The surface this antibody Fv covered on its target, a DUF1508 domain-containing protein, consisted of several strands and a loop bearing a valine and a phenylalanine side by side. At the start, the light chain lay across the strands and reached the loop, while the heavy chain gathered around the loop's hydrophobic residues.

Target sequence: MSSRKYTIKTWYSYNVFGADEHYCVGLYRDGKHINTWSYSTFLSSSLAHRRAEKRIAALRHTYDATVE

Starting design: VH: EVKLLESGPGLVQPSQTLSLTCTVSGFSLTSYGVSWVRQPPGKGLEWIAAINSAGIERYNSALKSRLSINRDTSKSQVFLKMNSLQTEDTAIYFCTRGTIDGTLDYWGPGTMVTVSS VL: DIQMTQSPPSLSASLGDKVTITCQASQDIHAELAWYQQKPGKAPRQLIRYASILHLGTPSRFSGSGSGRDFSFSISNVASEDIASYYCLQYYNTFTFGAGTKLEIK

Folding the sequences together gives this model.
Amino acid sequence: MSSRKYTIKTWYSYNVFGADEHYCVGLYRDGKHINTWSYSTFLSSSLAHRRAEKRIAALRHTYDATVE
Amino acid sequence: EVKLLESGPGLVQPSQTLSLTCTVSGFSLTSYGVSWVRQPPGKGLEWIAAINSAGIERYNSALKSRLSINRDTSKSQVFLKMNSLQTEDTAIYFCTRGTIDGTLDYWGPGTMVTVSS
Amino acid sequence: DIQMTQSPPSLSASLGDKVTITCQASQDIHAELAWYQQKPGKAPRQLIRYASILHLGTPSRFSGSGSGRDFSFSISNVASEDIASYYCLQYYNTFTFGAGTKLEIK
């Protein structure tokens, strides 16, 4: 039985449909991508980061994940 | 129900300007962006241009000097113009809806454009 | 501009096989890669977003993995309805499609 390691990565996306950057939170298990959430900074960068921090906190709680 | 439908001239001559219309329903152009993607017969997909929900335009850099994209949100229409057509521009032209994540989730059936003298 | 190198350009499989297609990005695109299926004469259909997340309606025998620059897409238990061309799409910055992979069933 191996211990699973969950990590969290964040990045900015510059996709075609964003009016500005999207702040992204990715969850990885043993280096493999599991899920990504993105938050538009179009209306408010501080709101996007606050929502991302709530997501990060939930992931740290649920998966004992470490932020990279 | 989300739908996109392309309309265009079918046959055009070299050096002319292509004008395509994408008519959408089931969503607002102020909520979702739209992109144009083409496919020459027997070949792969090539992104051309997009206009996002805020009206910001983006273009394939190799084609940018010949392209113009715009929209009329009240008519639910997106327009593509391509100047100086050549035979290599012969392709099926698709319009497709952008998601909040930045992918392309709904596609029209495409319209064939043949550039021939 | 971001280049996408997709391999192989074509492959032939027997029913029930597992097949794998790869895409390599010219730079780090994190997980911002999608996979599309296109059957002859039809518009493309989205199968996967964020490298590994199935689009609604995608059968579970389809899967994707990867991040950074190297990505793979697999079909387990290949069926006759999987005859199609498959394309990766990077959407990290503008759009670049891979050149496509034509899947045939022998």

All structures and binding outcomes described here were computed, not measured. Numbering runs sequentially along each chain rather than by an antibody scheme. Binder residues are marked heavy or light, and residues without a chain label belong to the target. Each trial was made from, and compared with, the best design so far, called the incumbent.

## Trial 1: heavy 53 and light 95

Swapping S to F at heavy position 53 and F to L at light position 95 gave a design that ranked better and became the incumbent. In CDR-H2, the serine had made no steady contact, whereas heavy F53 rested against the target's A19 and F42. In CDR-L3, the smaller light L95 kept V16 but gave up F17, and heavy A50 also reached V16. The new hydrophobic packing plausibly helped, though neither swap was tested alone.

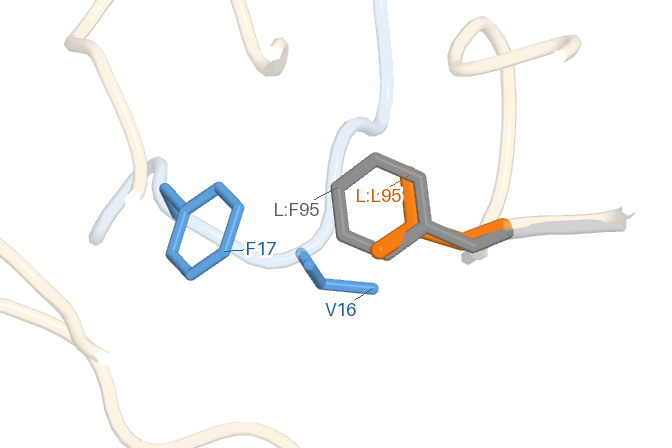
F to L at light position 95, with the old side chain gray, the new one orange, and target V16 and F17 blue. The close-ups each come from a single predicted structure, whose polar contacts are dashed; only those that persist from model to model count as bonds in the text.

## Trial 2: heavy 52

With N to M at heavy position 52, the design was predicted to bind worse. This CDR-H2 asparagine had touched the target's F17 and hydrogen-bonded to the backbone of G18. Methionine lay against V16 and F17 but could not supply that bond, and heavy S35 lost F17 while heavy F53 lost A19. A short polar side chain seemed to fit this loop better than a long hydrophobic one.

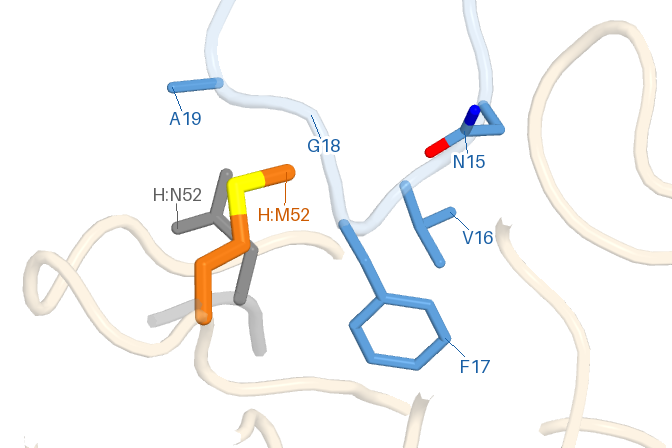
N to M at heavy position 52, beside target residues N15 through A19.

## Trial 3: light 92

The swap of Y to N at light position 92 brought a predicted loss. The CDR-L3 tyrosine had packed against the target's W11, S13 and Y14 while its backbone paired with those of Y14 and N15. Asparagine kept the Y14 bond and added one to the Y12 backbone, but the packing and the N15 bond disappeared. The new polar contact apparently could not replace a broad aromatic surface.

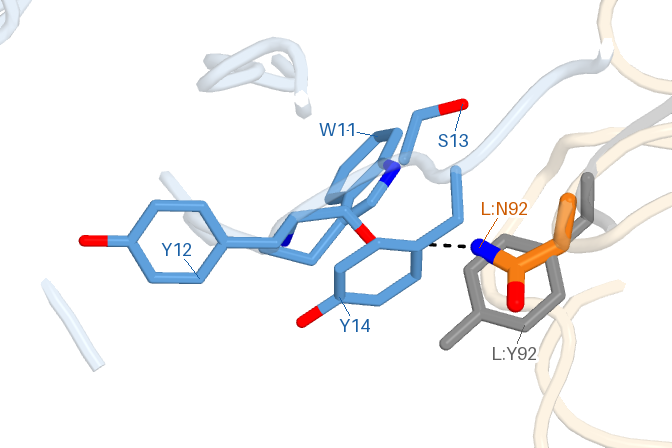
Y to N at light position 92, with target W11, Y12, S13 and Y14.

## Trial 4: heavy 103 and light 30

Together, T to V at heavy position 103 and H to I at light position 30 ranked far worse. Heavy T103 in CDR-H3 had only grazed the target's F17, and light H30 in CDR-L1 had leaned on W11. The variant could not be placed reliably on the target, so its contacts were unknown. Losing the threonine hydroxyl, the flat histidine ring or both may have been responsible.

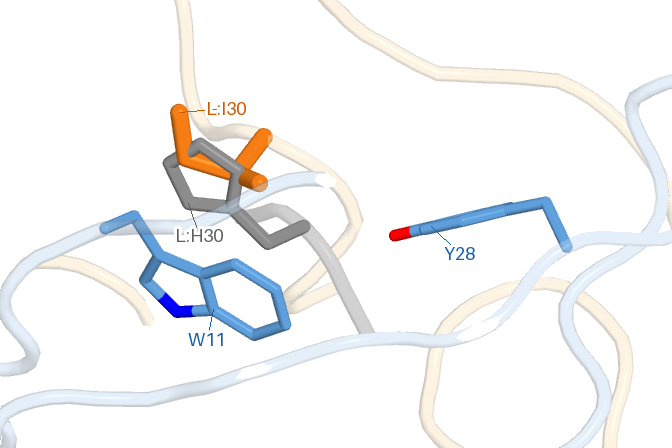
H to I at light position 30, near target W11 and Y28.

## Trial 5: heavy 56

Changing I to V at heavy position 56 left the ranking about the same, and the incumbent stayed. The shorter CDR-H2 side chain lost isoleucine's contact with the target's A19, while heavy A54 picked up F42. Either the A19 contact mattered little or the new one offset it.

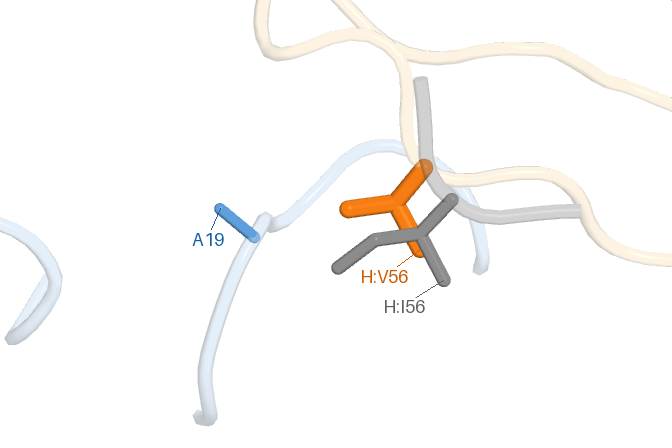
I to V at heavy position 56, with target A19.

## Trial 6: heavy 58 and light 52

Pairing R to V at heavy position 58 with S to E at light position 52 produced a large predicted loss. The CDR-H2 arginine had lain against the target's V16, and the CDR-L2 serine had hydrogen-bonded to H33. No dependable model of the new complex emerged. Valine may have been too short to reach V16, or glutamate too long or too charged for its site, but the effects could not be separated.

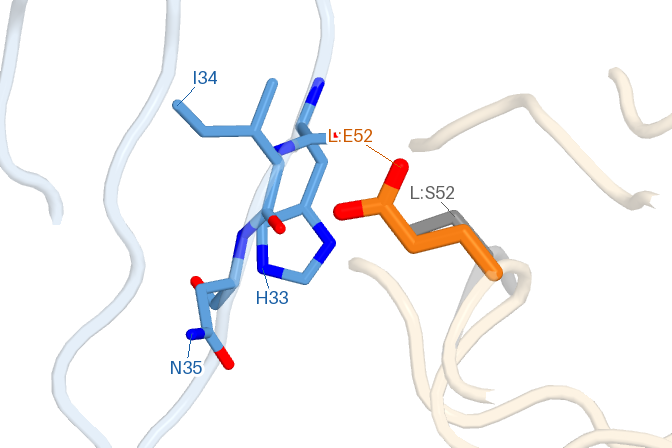
S to E at light position 52, alongside target H33, I34 and N35.

## Trial 7: light 32

The design with E to V at light position 32 ranked worse. From CDR-L1, glutamate had hydrogen-bonded to the target's W11 and S13, whose indole NH and hydroxyl suit a carboxylate. Valine offered only nonpolar contact with W11, and light Y92 lost its packing with Y14 and its backbone bond to N15. The glutamate probably both held the strand and helped seat CDR-L3.

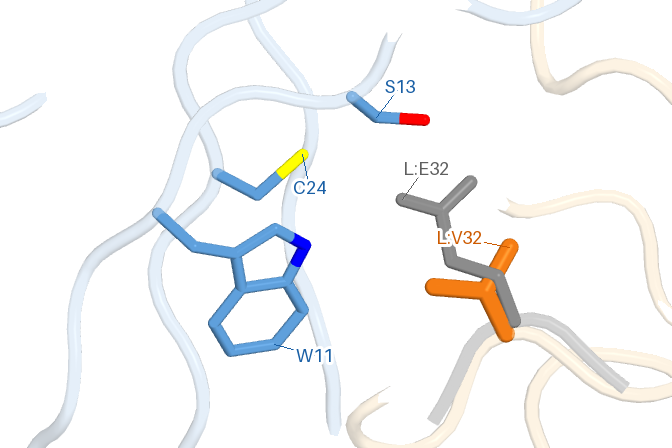
E to V at light position 32, with target W11, S13 and C24.

## Trial 8: heavy 51 and light 93

Predicted binding was essentially unchanged by I to L at heavy position 51 plus N to F at light position 93, and neither was kept. Heavy 51, in CDR-H2, only brushed the target's F17 in either form. In CDR-L3, phenylalanine made less contact with Y14 than asparagine had, so adding a ring did not create aromatic stacking. New contacts elsewhere, including light S67 with Y28, brought no net advantage.

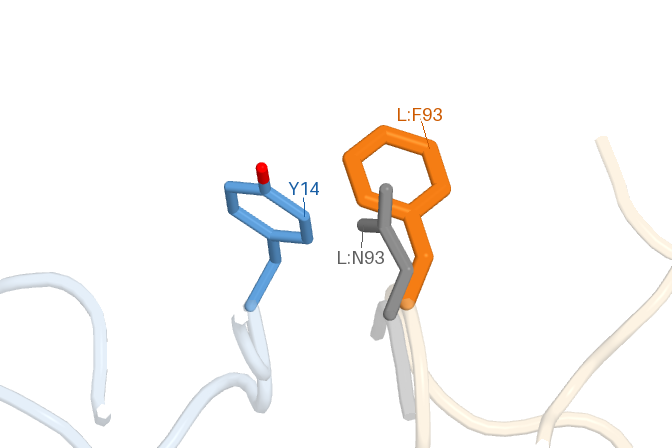
N to F at light position 93, next to target Y14.

## Trial 9: heavy 33 and heavy 56

Combining G to S at heavy position 33 and I to S at heavy position 56 gave a design predicted to bind worse. Heavy S33 in CDR-H1 pressed on the target's F17, which glycine had scarcely reached, while heavy S56 let go of A19. The bond from heavy N52 to G18 also vanished, as did the contacts of heavy S35 with F17 and heavy F53 with A19. Valine had been tolerated at heavy 56, so crowding at heavy 33 was a plausible cause, but serine was a more drastic substitute for isoleucine and could have contributed.

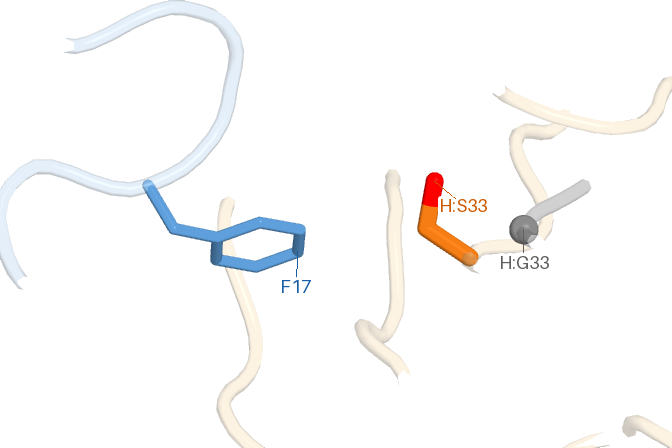
G to S at heavy position 33, with target F17.

## Trial 10: light 92

Swapping Y to F at light position 92 led to a worse ranking. Phenylalanine preserved the backbone bonds and the packing against the target's S13 and Y14, but no longer packed against W11. Since only the hydroxyl had been removed, the tip of the tyrosine probably supplied useful reach toward W11, a contact asparagine had also lacked.

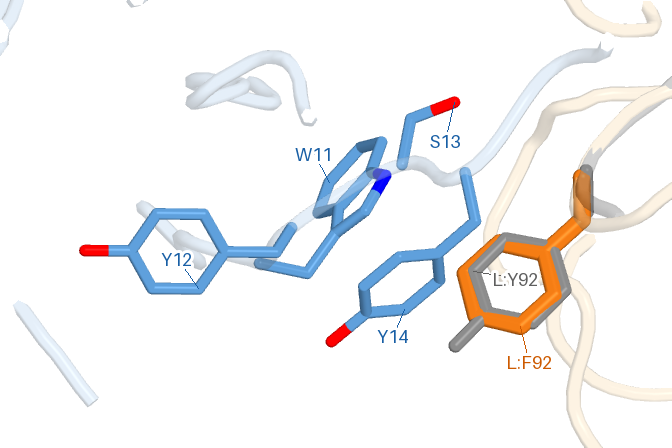
Y to F at light position 92, beside target residues W11 through Y14.

## Trial 11: light 93

After N to S at light position 93, the design ranked about level with the incumbent, which was retained. Serine only skimmed the target's Y14, where asparagine had packed, and light L95 gained contact with F17. Taken with trial 8, this suggested that light 93 tolerated very different sizes and that its Y14 contact was dispensable.

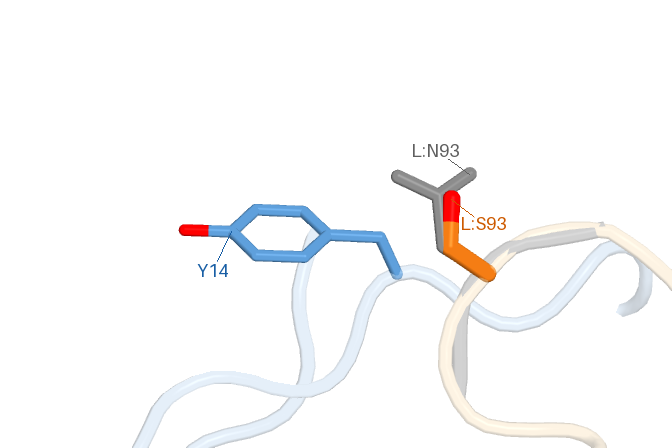
N to S at light position 93, near target Y14.

## Trial 12: heavy 50 and heavy 53

A variant carrying A to D at heavy position 50 and F to Y at heavy position 53 was predicted to bind far worse. The alanine had sat against the target's V16 and F17, and the phenylalanine against A19 and F42. The new complex was too uncertain to interpret. Burying a charged aspartate against hydrophobic residues seemed the likelier problem, although the added tyrosine hydroxyl could not be ruled out.

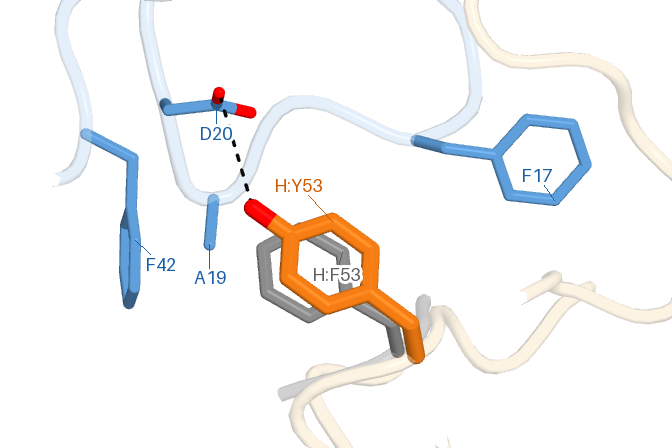
F to Y at heavy position 53, with target F17, A19, D20 and F42.

## Trial 13: light 95

The L to W swap at light position 95 was a predicted loss. Leucine had touched the target's V16, whereas tryptophan met N15 and F17 instead. Heavy A50 and the framework residue heavy W47 also lost V16. The bulky indole appeared to disrupt the valine's seat between the chains, and new hydrogen bonds to S38 elsewhere did not compensate.

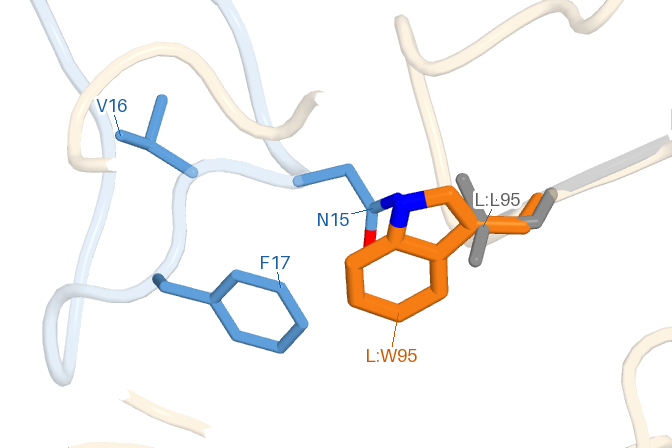
L to W at light position 95, beside target N15, V16 and F17.

## Trial 14: light 52

With S to N at light position 52, the design ranked far better and replaced the incumbent. Like serine, asparagine hydrogen-bonded to the target's H33, but it also bonded to the backbone of I34, while light I53 lost contact with N35. A neutral amide can both donate and accept hydrogen bonds, and its extra reach probably let it fasten CDR-L2 to this strand. The glutamate tried in trial 6 was longer and, when charged, unable to donate.

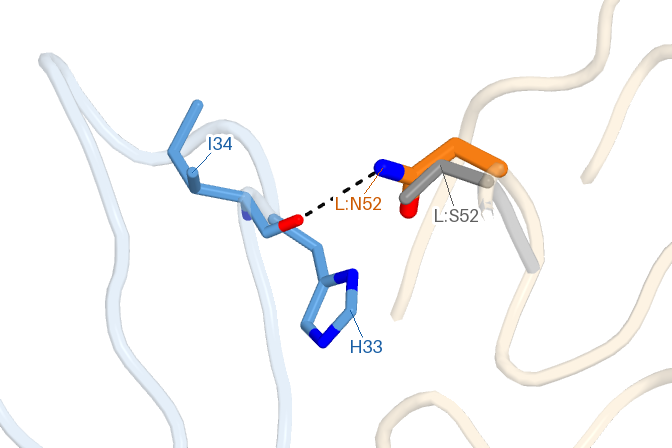
S to N at light position 52, with target H33 and I34.

## Trial 15: light 95

Changing L to E at light position 95 made little difference to predicted binding, so leucine stayed. Glutamate still packed against the target's V16, presumably through its methylene groups. Heavy N52 moved its hydrogen bond from the G18 backbone to that of V16, and heavy I100 gained a backbone bond to N15, while light Y92 lost W11 and heavy S35 lost F17. Set beside the tryptophan result, this suggested that accommodating V16 mattered more than strict hydrophobicity, and that some lost contacts could be offset.

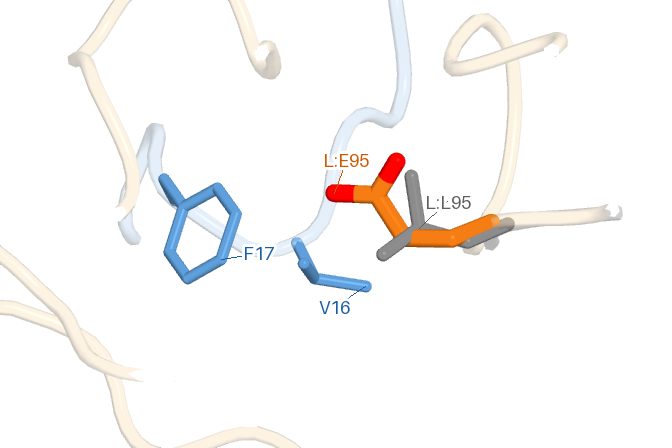
L to E at light position 95, near target V16 and F17.

## Trial 16: heavy 98 and light 92

The combination of G to Y at heavy position 98 and Y to W at light position 92 ranked worse. In CDR-H3, glycine had hardly met the target's F17, whereas tyrosine packed against both V16 and F17. However, heavy S35, N52 and F53 lost the same contacts as in trial 9, again hinting at crowding. Light W92 kept the backbone pairing and added a bond to the Y12 backbone, but lost W11 like the other replacements there. Either swap could have caused the decline.

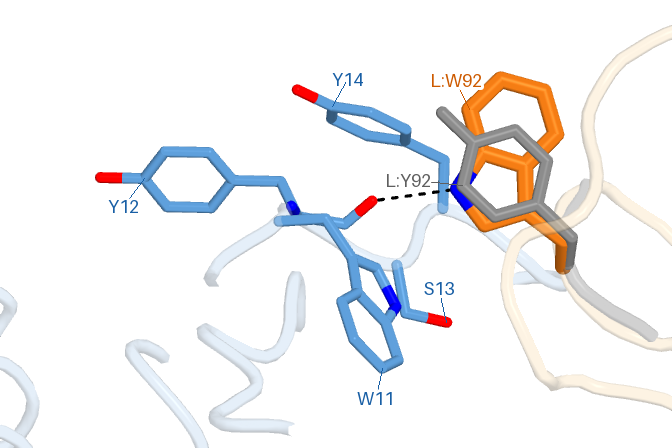
Y to W at light position 92, with target W11, Y12, S13 and Y14.

## Trial 17: heavy 102

Swapping G to D at heavy position 102 yielded a predicted gain and a new incumbent. The glycine had made only glancing contact with the target's N15 and F17, and aspartate made no steady contact, so direct interactions did not explain the result. Nearby, heavy I100 gained a backbone bond to N15 and packing against H22 and S38, while light T94 lost V16. Replacing a flexible glycine may have favored a CDR-H3 shape that brought heavy I100 onto the target.

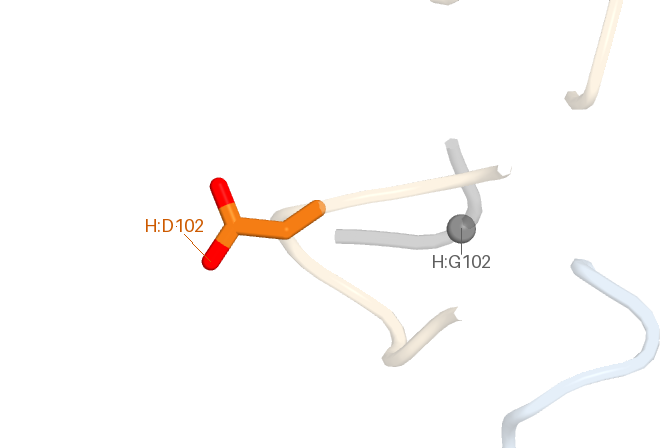
G to D at heavy position 102, with the old binder laid onto the new pose and no target residue close enough to draw.

## The resulting design and the target's preferences

The best design came from trial 17 and ranked far better than the start, with a confidently modelled interface. It carried S to F at heavy position 53, G to D at heavy position 102, S to N at light position 52 and F to L at light position 95.

Final design: VH: EVKLLESGPGLVQPSQTLSLTCTVSGFSLTSYGVSWVRQPPGKGLEWIAAINFAGIERYNSALKSRLSINRDTSKSQVFLKMNSLQTEDTAIYFCTRGTIDDTLDYWGPGTMVTVSS VL: DIQMTQSPPSLSASLGDKVTITCQASQDIHAELAWYQQKPGKAPRQLIRYANILHLGTPSRFSGSGSGRDFSFSISNVASEDIASYYCLQYYNTLTFGAGTKLEIK

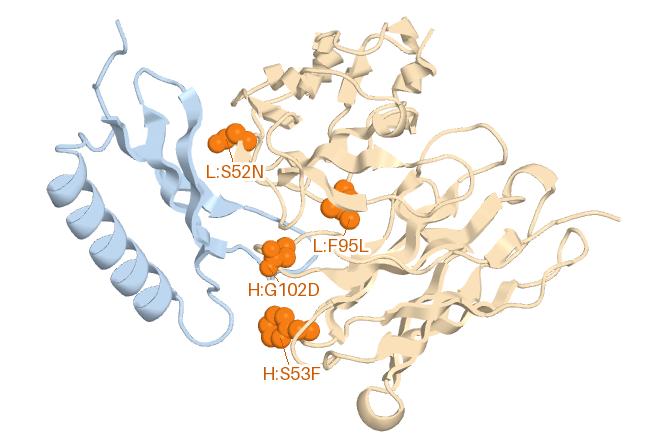
The whole final complex, with the target pale blue, the binder pale orange and side chains that differ from the start as orange spheres.

Along the target's strands, the predictions favored specific hydrogen bonding and aromatic packing: asparagine at light 52 for H33 and the I34 backbone, glutamate at light 32 for W11 and S13, and tyrosine at light 92 across W11, S13 and Y14. Around V16 and F17, they favored a snug, largely hydrophobic pocket of heavy W47, A50 and L104 with a medium-sized residue at light 95, edged by the amide of heavy N52. Heavy F53 extended the packing to F42, and aspartate at heavy 102 seemed to help indirectly.

Light 93 was permissive, and heavy 56 accepted valine. The predictions disfavored hydrophobic replacements for heavy N52 and light E32, tryptophan at light 95, and asparagine or phenylalanine at light 92. Paired swaps also warned, less conclusively, against charge at heavy 50 or light 52, enlarging heavy G33 or G98 beside the target's F17, and putting branched aliphatic residues at heavy 58, heavy 103 or light 30.